User: How can a small binder grip a surface where a little exposed hydrocarbon sits among charged side chains, amides and open backbone? The target is the transcriptional regulator MraZ from Spiroplasma.

Target sequence: MALLGTYNHTLDDKGRLTIPSKMREQFKDDKVFISLGFDGCVDVRNEAEWLKWTEKVASTGQATAEGRALTRKIMSMSDETTFDNAGRIKISSILQNKANITKDVVIIGNNDHLELWDLKVWEVYIEQAPGIEEAAKNFEEKI

Starting minibinder, 76 residues: QRRLSAAARLAQRYFRRFRRGRGFGDASPAELREFIRQARAALKEDPSKDSPEDRKGRRILELMLDIAERQLRRQQ

Computed backbone of the complex, before any changes:
Amino acid sequence: MALLGTYNHTLDDKGRLTIPSKMREQFKDDKVFISLGFDGCVDVRNEAEWLKWTEKVASTGQATAEGRALTRKIMSMSDETTFDNAGRIKISSILQNKANITKDVVIIGNNDHLELWDLKVWEVYIEQAPGIEEAAKNFEEKI
Amino acid sequence: QRRLSAAARLAQRYFRRFRRGRGFGDASPAELREFIRQARAALKEDPSKDSPEDRKGRRILELMLDIAERQLRRQQ
């Protein structure tokens, strides 16, 4: 089942974030992989999707010094964790800092992963994003 | 051609840096203080003549300012 939708939650004072129960259904054995996203968010993947992602990064990132440096940065800030008994995951202080997350978090389902955005960062990006009509034209031109 | 407000111009100028820096996640304290100084100055401009585009830029700058202030406090 694809991860879909937008949800708003708050980070507690211990750096924990409740993940919606519908989204948690996609995480076998409560295993959760958390990493820095490319666009200013935190990415959350189940184990199967994490393995696919790391294989893709490894195959494309090892050929150049720049790719190896990016891979090290992403992997060194990544973490394997589990949901606690209240359905929360812990976000490290390093990831909170790099993603500008303090309290209000937007949780985005993006098919094969979740994205965790600071609410205000998300609002900046949404205000600058092209409208649906413009984005559709750009997508068609690239294919 | 109509000139954007100070706030809208500043928001545009910093947006590329904001994207590349994952918000302000990679910004140094000195970089944060300089942005905050500029943002506060730009926001002093009277918004009563703002176009819809100027209002959008002002809102974006206010969001960026709050993010930068939070990030600066975090680094202390």

Model: It has to cover the nonpolar patch while giving polar groups partners to replace the water they lose. All structures and binding outcomes here come from computation, not measurement.

At the start, Leu63, Met64 and Ile67 of binder helix 3, with Phe15 and Phe18 of helix 1, lie against the target helix around Val124. Binder Arg70, Gln71 and Arg74 reach the region from target Gln96 to Thr102, and a binder loop hydrogen bonds to target Asn100.

User: What happens with F15L and E45Q?

Model: Predicted affinity rises, and this mutant becomes the parent sequence. Binder Phe15 rests against target Val124 and Gln128, whereas the smaller leucine only grazes them. Binder Arg19 gains a hydrogen bond to Gln128, perhaps because it has more room. Loop position 45 has no lasting target contact either way, but neither substitution is tested alone.

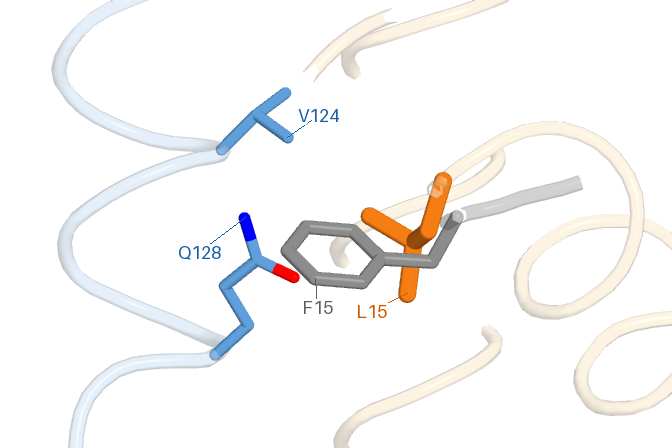
F15L, with the old side chain gray, the new one orange, and target Val124 and Gln128 blue. In every panel, a dashed line is a polar contact in that particular model; the text goes by what most predictions agree on, which may be fewer bonds.

User: And R20V with R74L?

Model: That is a large predicted loss. Binder Arg74 hydrogen bonds to the backbone of target Gln96 and Ile101, while leucine, shorter and lacking side-chain donors, loses contact. In helix 1, Val20 gives up only a faint touch on target Phe38, so position 74 is the likelier cause.

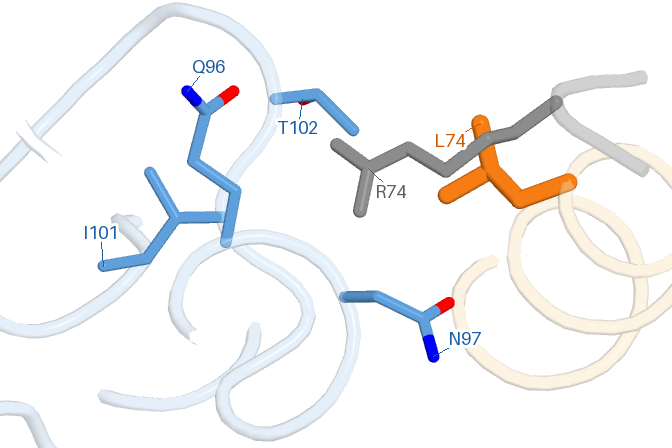
R74L beside target Gln96, Asn97, Ile101 and Thr102.

User: What do R70E and Q75R do?

Model: They are predicted to destabilize the complex greatly. Binder Arg70 forms a salt bridge with target Asp118 and a hydrogen bond to Thr102. Glutamate still touches Thr102 but makes neither bond, and its charge may repel Asp118. Binder Gln71 and Arg74 also lose hydrogen bonds, while position 75 stays unengaged.

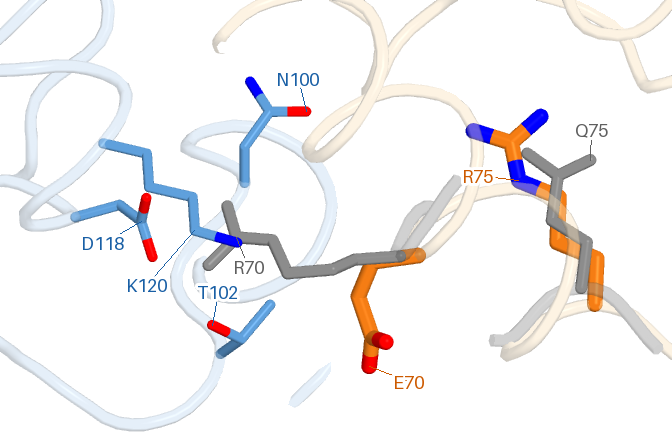
R70E and Q75R with target Asn100, Thr102, Asp118 and Lys120.

User: How about R20N and I60Y?

Model: Predicted affinity falls sharply. In helix 3, Tyr60 keeps isoleucine's contact with target Glu127 and adds a hydrogen bond, and position 20 still brushes target Phe38. However, binder Phe24 and Gln71 lose their bonds to target Asn100. Fitting the larger ring may cost more elsewhere than it gains locally.

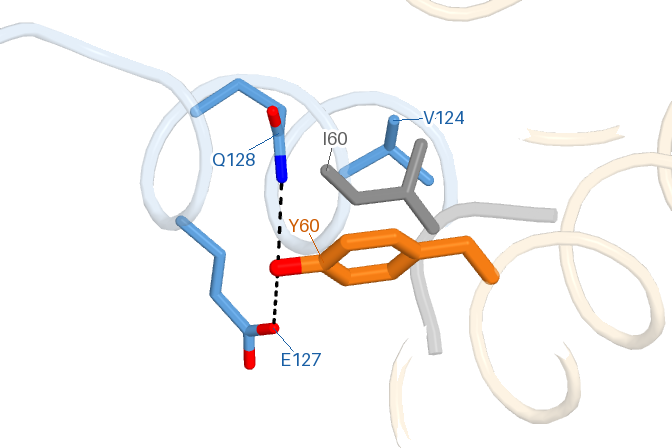
I60Y near target Val124, Glu127 and Gln128.

User: What about R19N with R22E?

Model: The pair is computed to be favorable, and both enter the parent sequence. Binder Asn19 preserves the hydrogen bond to target Gln128, and loop residue 22 still skims target Lys98 and Asn100. Binder Phe18 loses contact with target Val121, so the contacts do not explain the gain. Less positive charge near Lys98 might help.

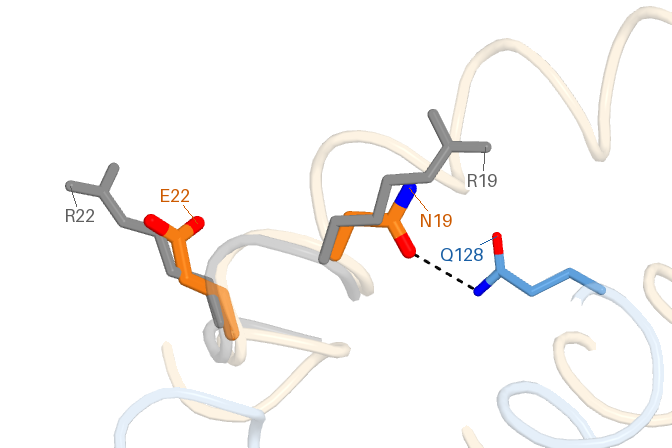
R19N and R22E with target Gln128.

User: And K56R with R70I?

Model: This mutant is a much poorer predicted binder. Ile70 touches target Thr102 but cannot supply arginine's hydrogen bond to it or the salt bridge to Asp118. Earlier in helix 3, Arg56 loses the bond that lysine makes to the backbone of target Glu127, so both substitutions may contribute.

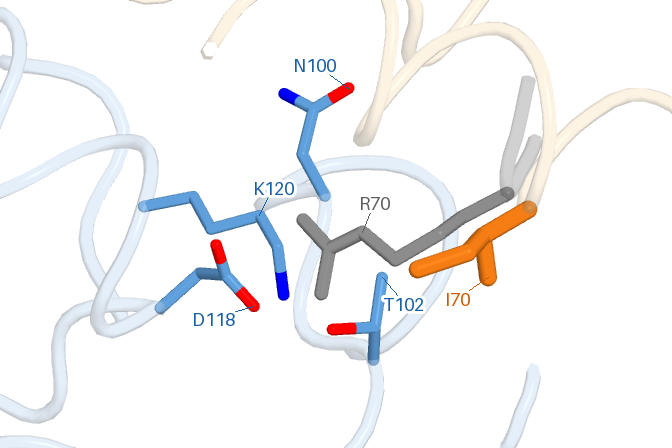
R70I among target Asn100, Thr102, Asp118 and Lys120.

User: What comes of E22H and R70L?

Model: A large predicted loss follows. Binder His22 engages more than glutamate, meeting target Leu36 and Gly40 and making a backbone hydrogen bond to Asn100, but its loop neighbors Phe24 and Gly25 lose theirs. Leu70 also gives up the polar bonds to target Thr102 and Asp118, which could mask any benefit from histidine.

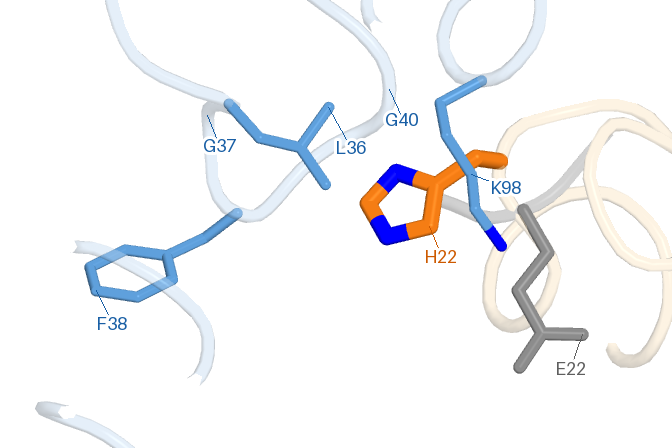
E22H with target Leu36, Gly37, Phe38, Gly40 and Lys98.

User: How do L63A and R70Q fare?

Model: Together they are computed to be strongly unfavorable. Ala63 scarcely reaches target Lys120, Glu123 and Val124, which leucine covers. Gln70 is polar, yet it too loses the bonds to target Thr102 and Asp118, suggesting that this position needs arginine's reach and charge. This mutant alone cannot separate the two effects.

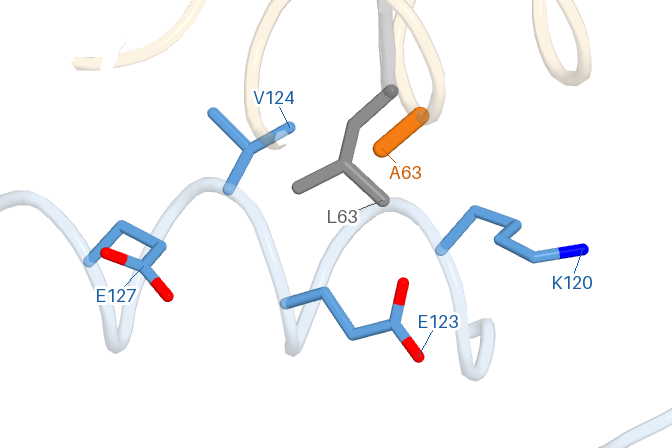
L63A facing target Lys120, Glu123, Val124 and Glu127.

User: What about L15Y and L63F?

Model: Predicted affinity falls steeply. Both binder leucines lie near target Val124, where two aromatic rings might crowd each other. The mutant cannot be placed reliably on the target, so that explanation remains a guess.

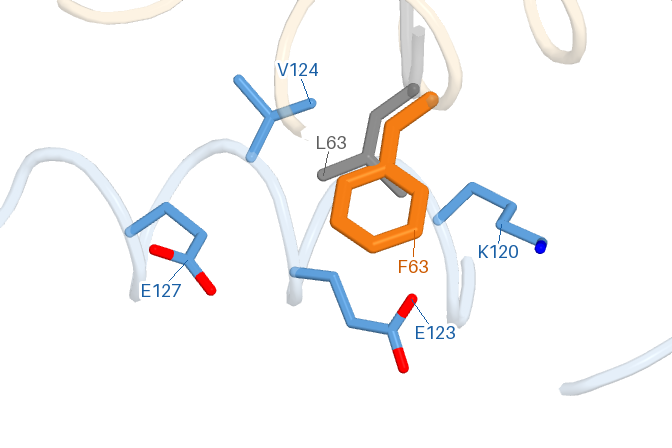
L63F with target Lys120, Glu123, Val124 and Glu127.

User: And N19Q with R74S?

Model: The result is a far poorer predicted binder. Gln19 retains the hydrogen bond to target Gln128. Ser74 loses arginine's bonds to the backbone of target Gln96 and Ile101, and binder Gln71 releases target Asn100. Serine can donate a hydrogen bond, but it is probably too short here.

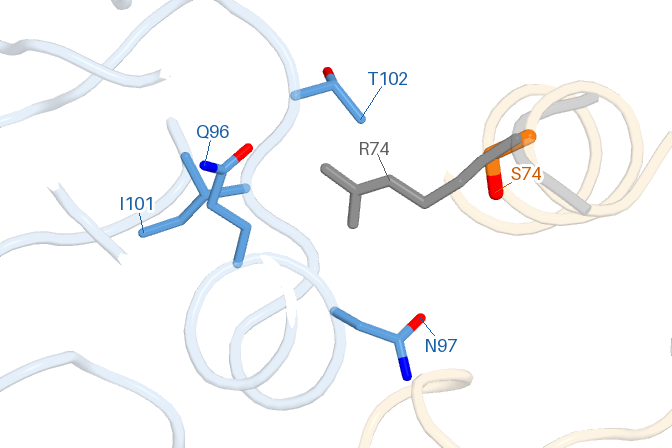
R74S near target Gln96, Asn97, Ile101 and Thr102.

User: What do R59K and R70M give?

Model: They give a large predicted loss. In helix 3, Lys59 gains a salt bridge with target Glu127, but Met70 merely leans on target Thr102, without the hydrogen bond or the Asp118 salt bridge. A long, flexible side chain apparently cannot stand in for arginine's charged tip.

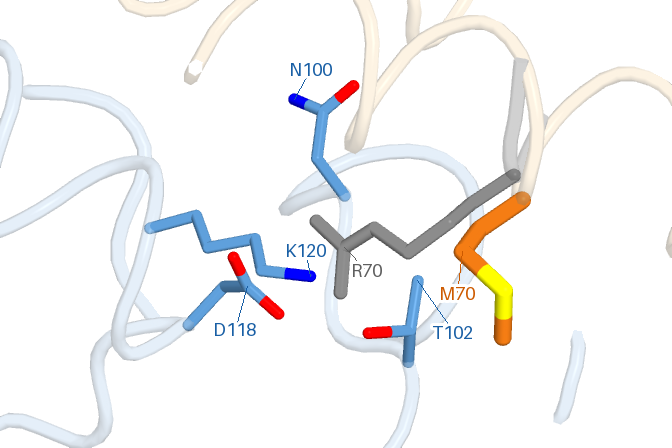
R70M beside target Asn100, Thr102, Asp118 and Lys120.

User: How about E22R and L63F?

Model: These are predicted to destabilize the complex severely. Phe63 meets the same target residues as leucine, and Arg22 stays as peripheral as glutamate, though binder Asp26 loses its close contact with target Lys98. The contacts explain little here. Ring bulk or restored positive charge near Lys98 could be responsible.

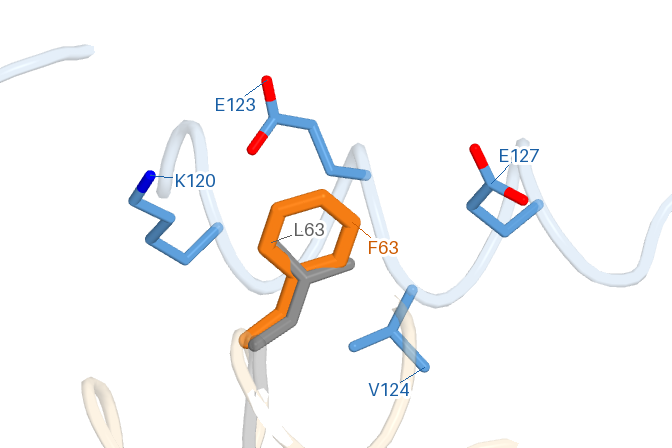
L63F alongside target Lys120, Glu123, Val124 and Glu127.

User: And L63A with Q75K?

Model: This is a predicted gain, and both substitutions join the parent sequence. Of leucine's contacts, Ala63 keeps only target Lys120, while binder Ile60 now reaches target Val124. Lys75, unlike glutamine, hydrogen bonds to target Asn97, as binder Gln71 loses a bond to that residue. Binder Arg70 adds a bond to the backbone of target Asn100. Since alanine is tolerated here, the earlier loss with L63A probably comes from R70Q.

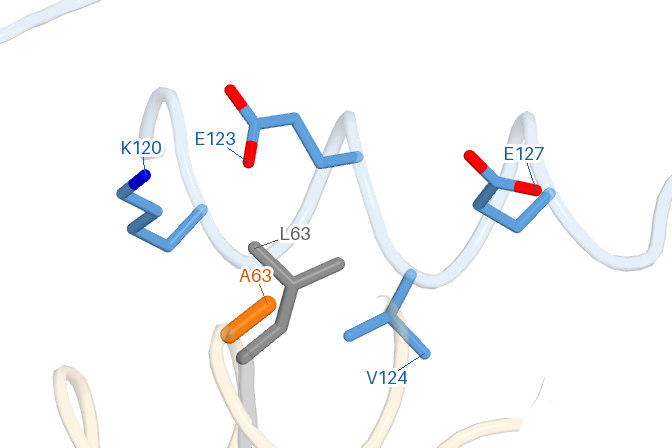
L63A with target Lys120, Glu123, Val124 and Glu127.

User: What happens with L15Y and F24N?

Model: Predicted affinity drops a long way. Tyr15 makes fuller contact than leucine, against target Val124, Tyr125 and Gln128, but the binder shifts position. Asn24 loses the backbone bond to target Asn100, and binder Phe18, Asn19 and Gly25 also lose contacts. Either substitution could drive the shift.

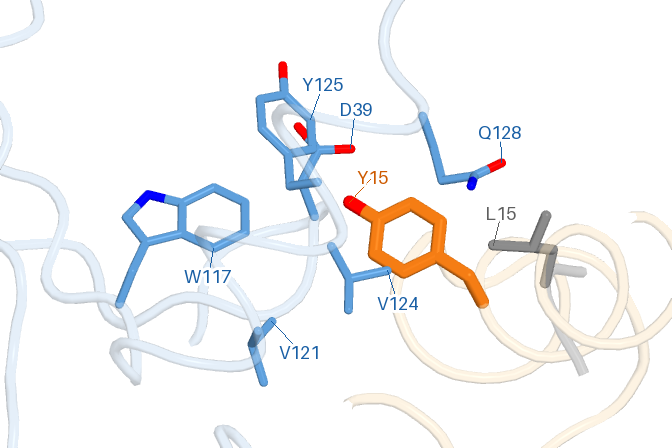
L15Y among target residues including Val121, Val124, Tyr125 and Gln128.

User: What about L15V and R74H?

Model: The mutant is a poorer predicted binder. Val15 settles against target Gln128, but His74 only grazes target Asn97 and loses the bonds to the Gln96 and Ile101 backbone. As with leucine and serine there, insufficient reach is a plausible cause, although this loss is milder.

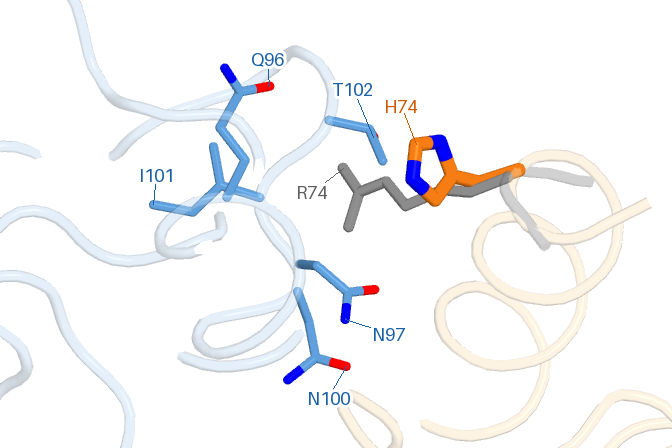
R74H with target Gln96, Asn97, Asn100, Ile101 and Thr102.

User: How do E22A and F24Y fare?

Model: They are computed to be highly unfavorable. Tyr24 lies against target Asn100 without phenylalanine's backbone hydrogen bond, and Ala22 keeps just a light touch on target Lys98. Binder Gly25 loses its bond to target Asn97, while binder Phe18 and Met64 come away from target Val124. The loop's side chains may matter by setting its backbone shape.

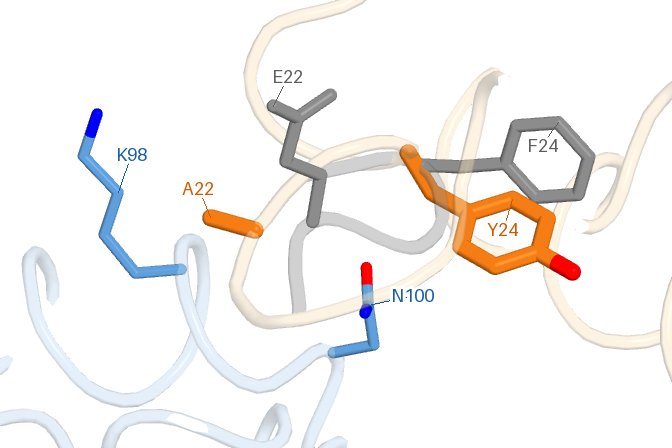
E22A and F24Y near target Lys98 and Asn100.

User: And R59Y with A63D?

Model: Predicted affinity falls heavily. In the parent sequence, Arg59 forms a salt bridge with target Glu127 and Ala63 touches target Lys120. The mutant has no dependable modelled arrangement, so its contacts are unknown. Removing a positive charge and adding a negative one near target Glu123 and Glu127 could create repulsion.

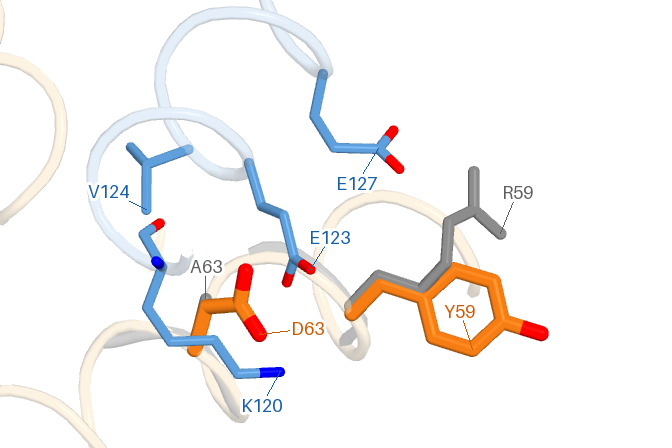
A63D and R59Y laid onto the parent sequence's pose, with target Lys120, Glu123, Val124 and Glu127.

User: Which design comes out best, and what does this target want from a binder?

Model: The best carries F15L, R19N, R22E, E45Q, L63A and Q75K. It is a far better predicted binder than the start, with a confidently modelled interface.

Final sequence: QRRLSAAARLAQRYLRRFNRGEGFGDASPAELREFIRQARAALKQDPSKDSPEDRKGRRILEAMLDIAERQLRRKQ

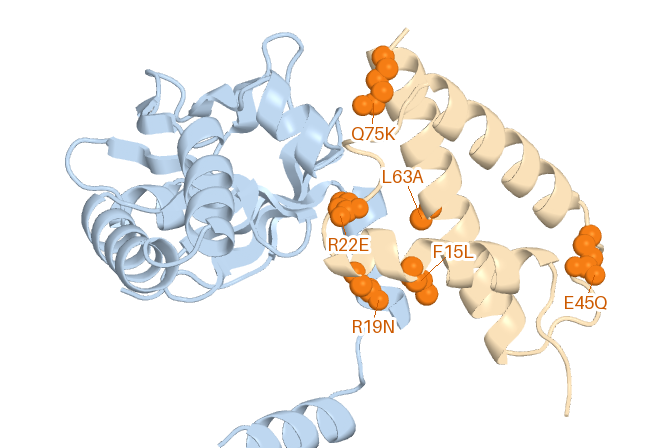
The final complex, with the target pale blue, the binder pale orange and side chains that differ from the start as orange spheres.

The predictions most consistently favor arginine at binder positions 70 and 74. Arg70 engages target Asp118, Thr102 and the Asn100 backbone, and Arg74 reaches the backbone of target Gln96 and Ile101. Every mutant replacing either loses predicted affinity, although each carries a second substitution. Binder Gln71, Lys75 and the backbone of Phe24 and Gly25 complete the network at target Asn97 and Asn100.

Along the target helix, the predictions favor nonpolar cover from binder Phe18, Ile60, Met64 and Ile67 around target Val121 and Val124, with leucine at binder position 15 and alanine sufficient at 63. At the edges, binder Arg59, Asp26 and Asn19 supply complementary partners for target Glu127, Lys98 and Gln128, respectively.

On the evidence of paired substitutions, the predictions disfavor tyrosine at binder positions 15, 59 and 60, phenylalanine or aspartate at 63, and replacing Phe24. They favor a moderate nonpolar fit that preserves the hydrogen-bond network over added bulk that disturbs it.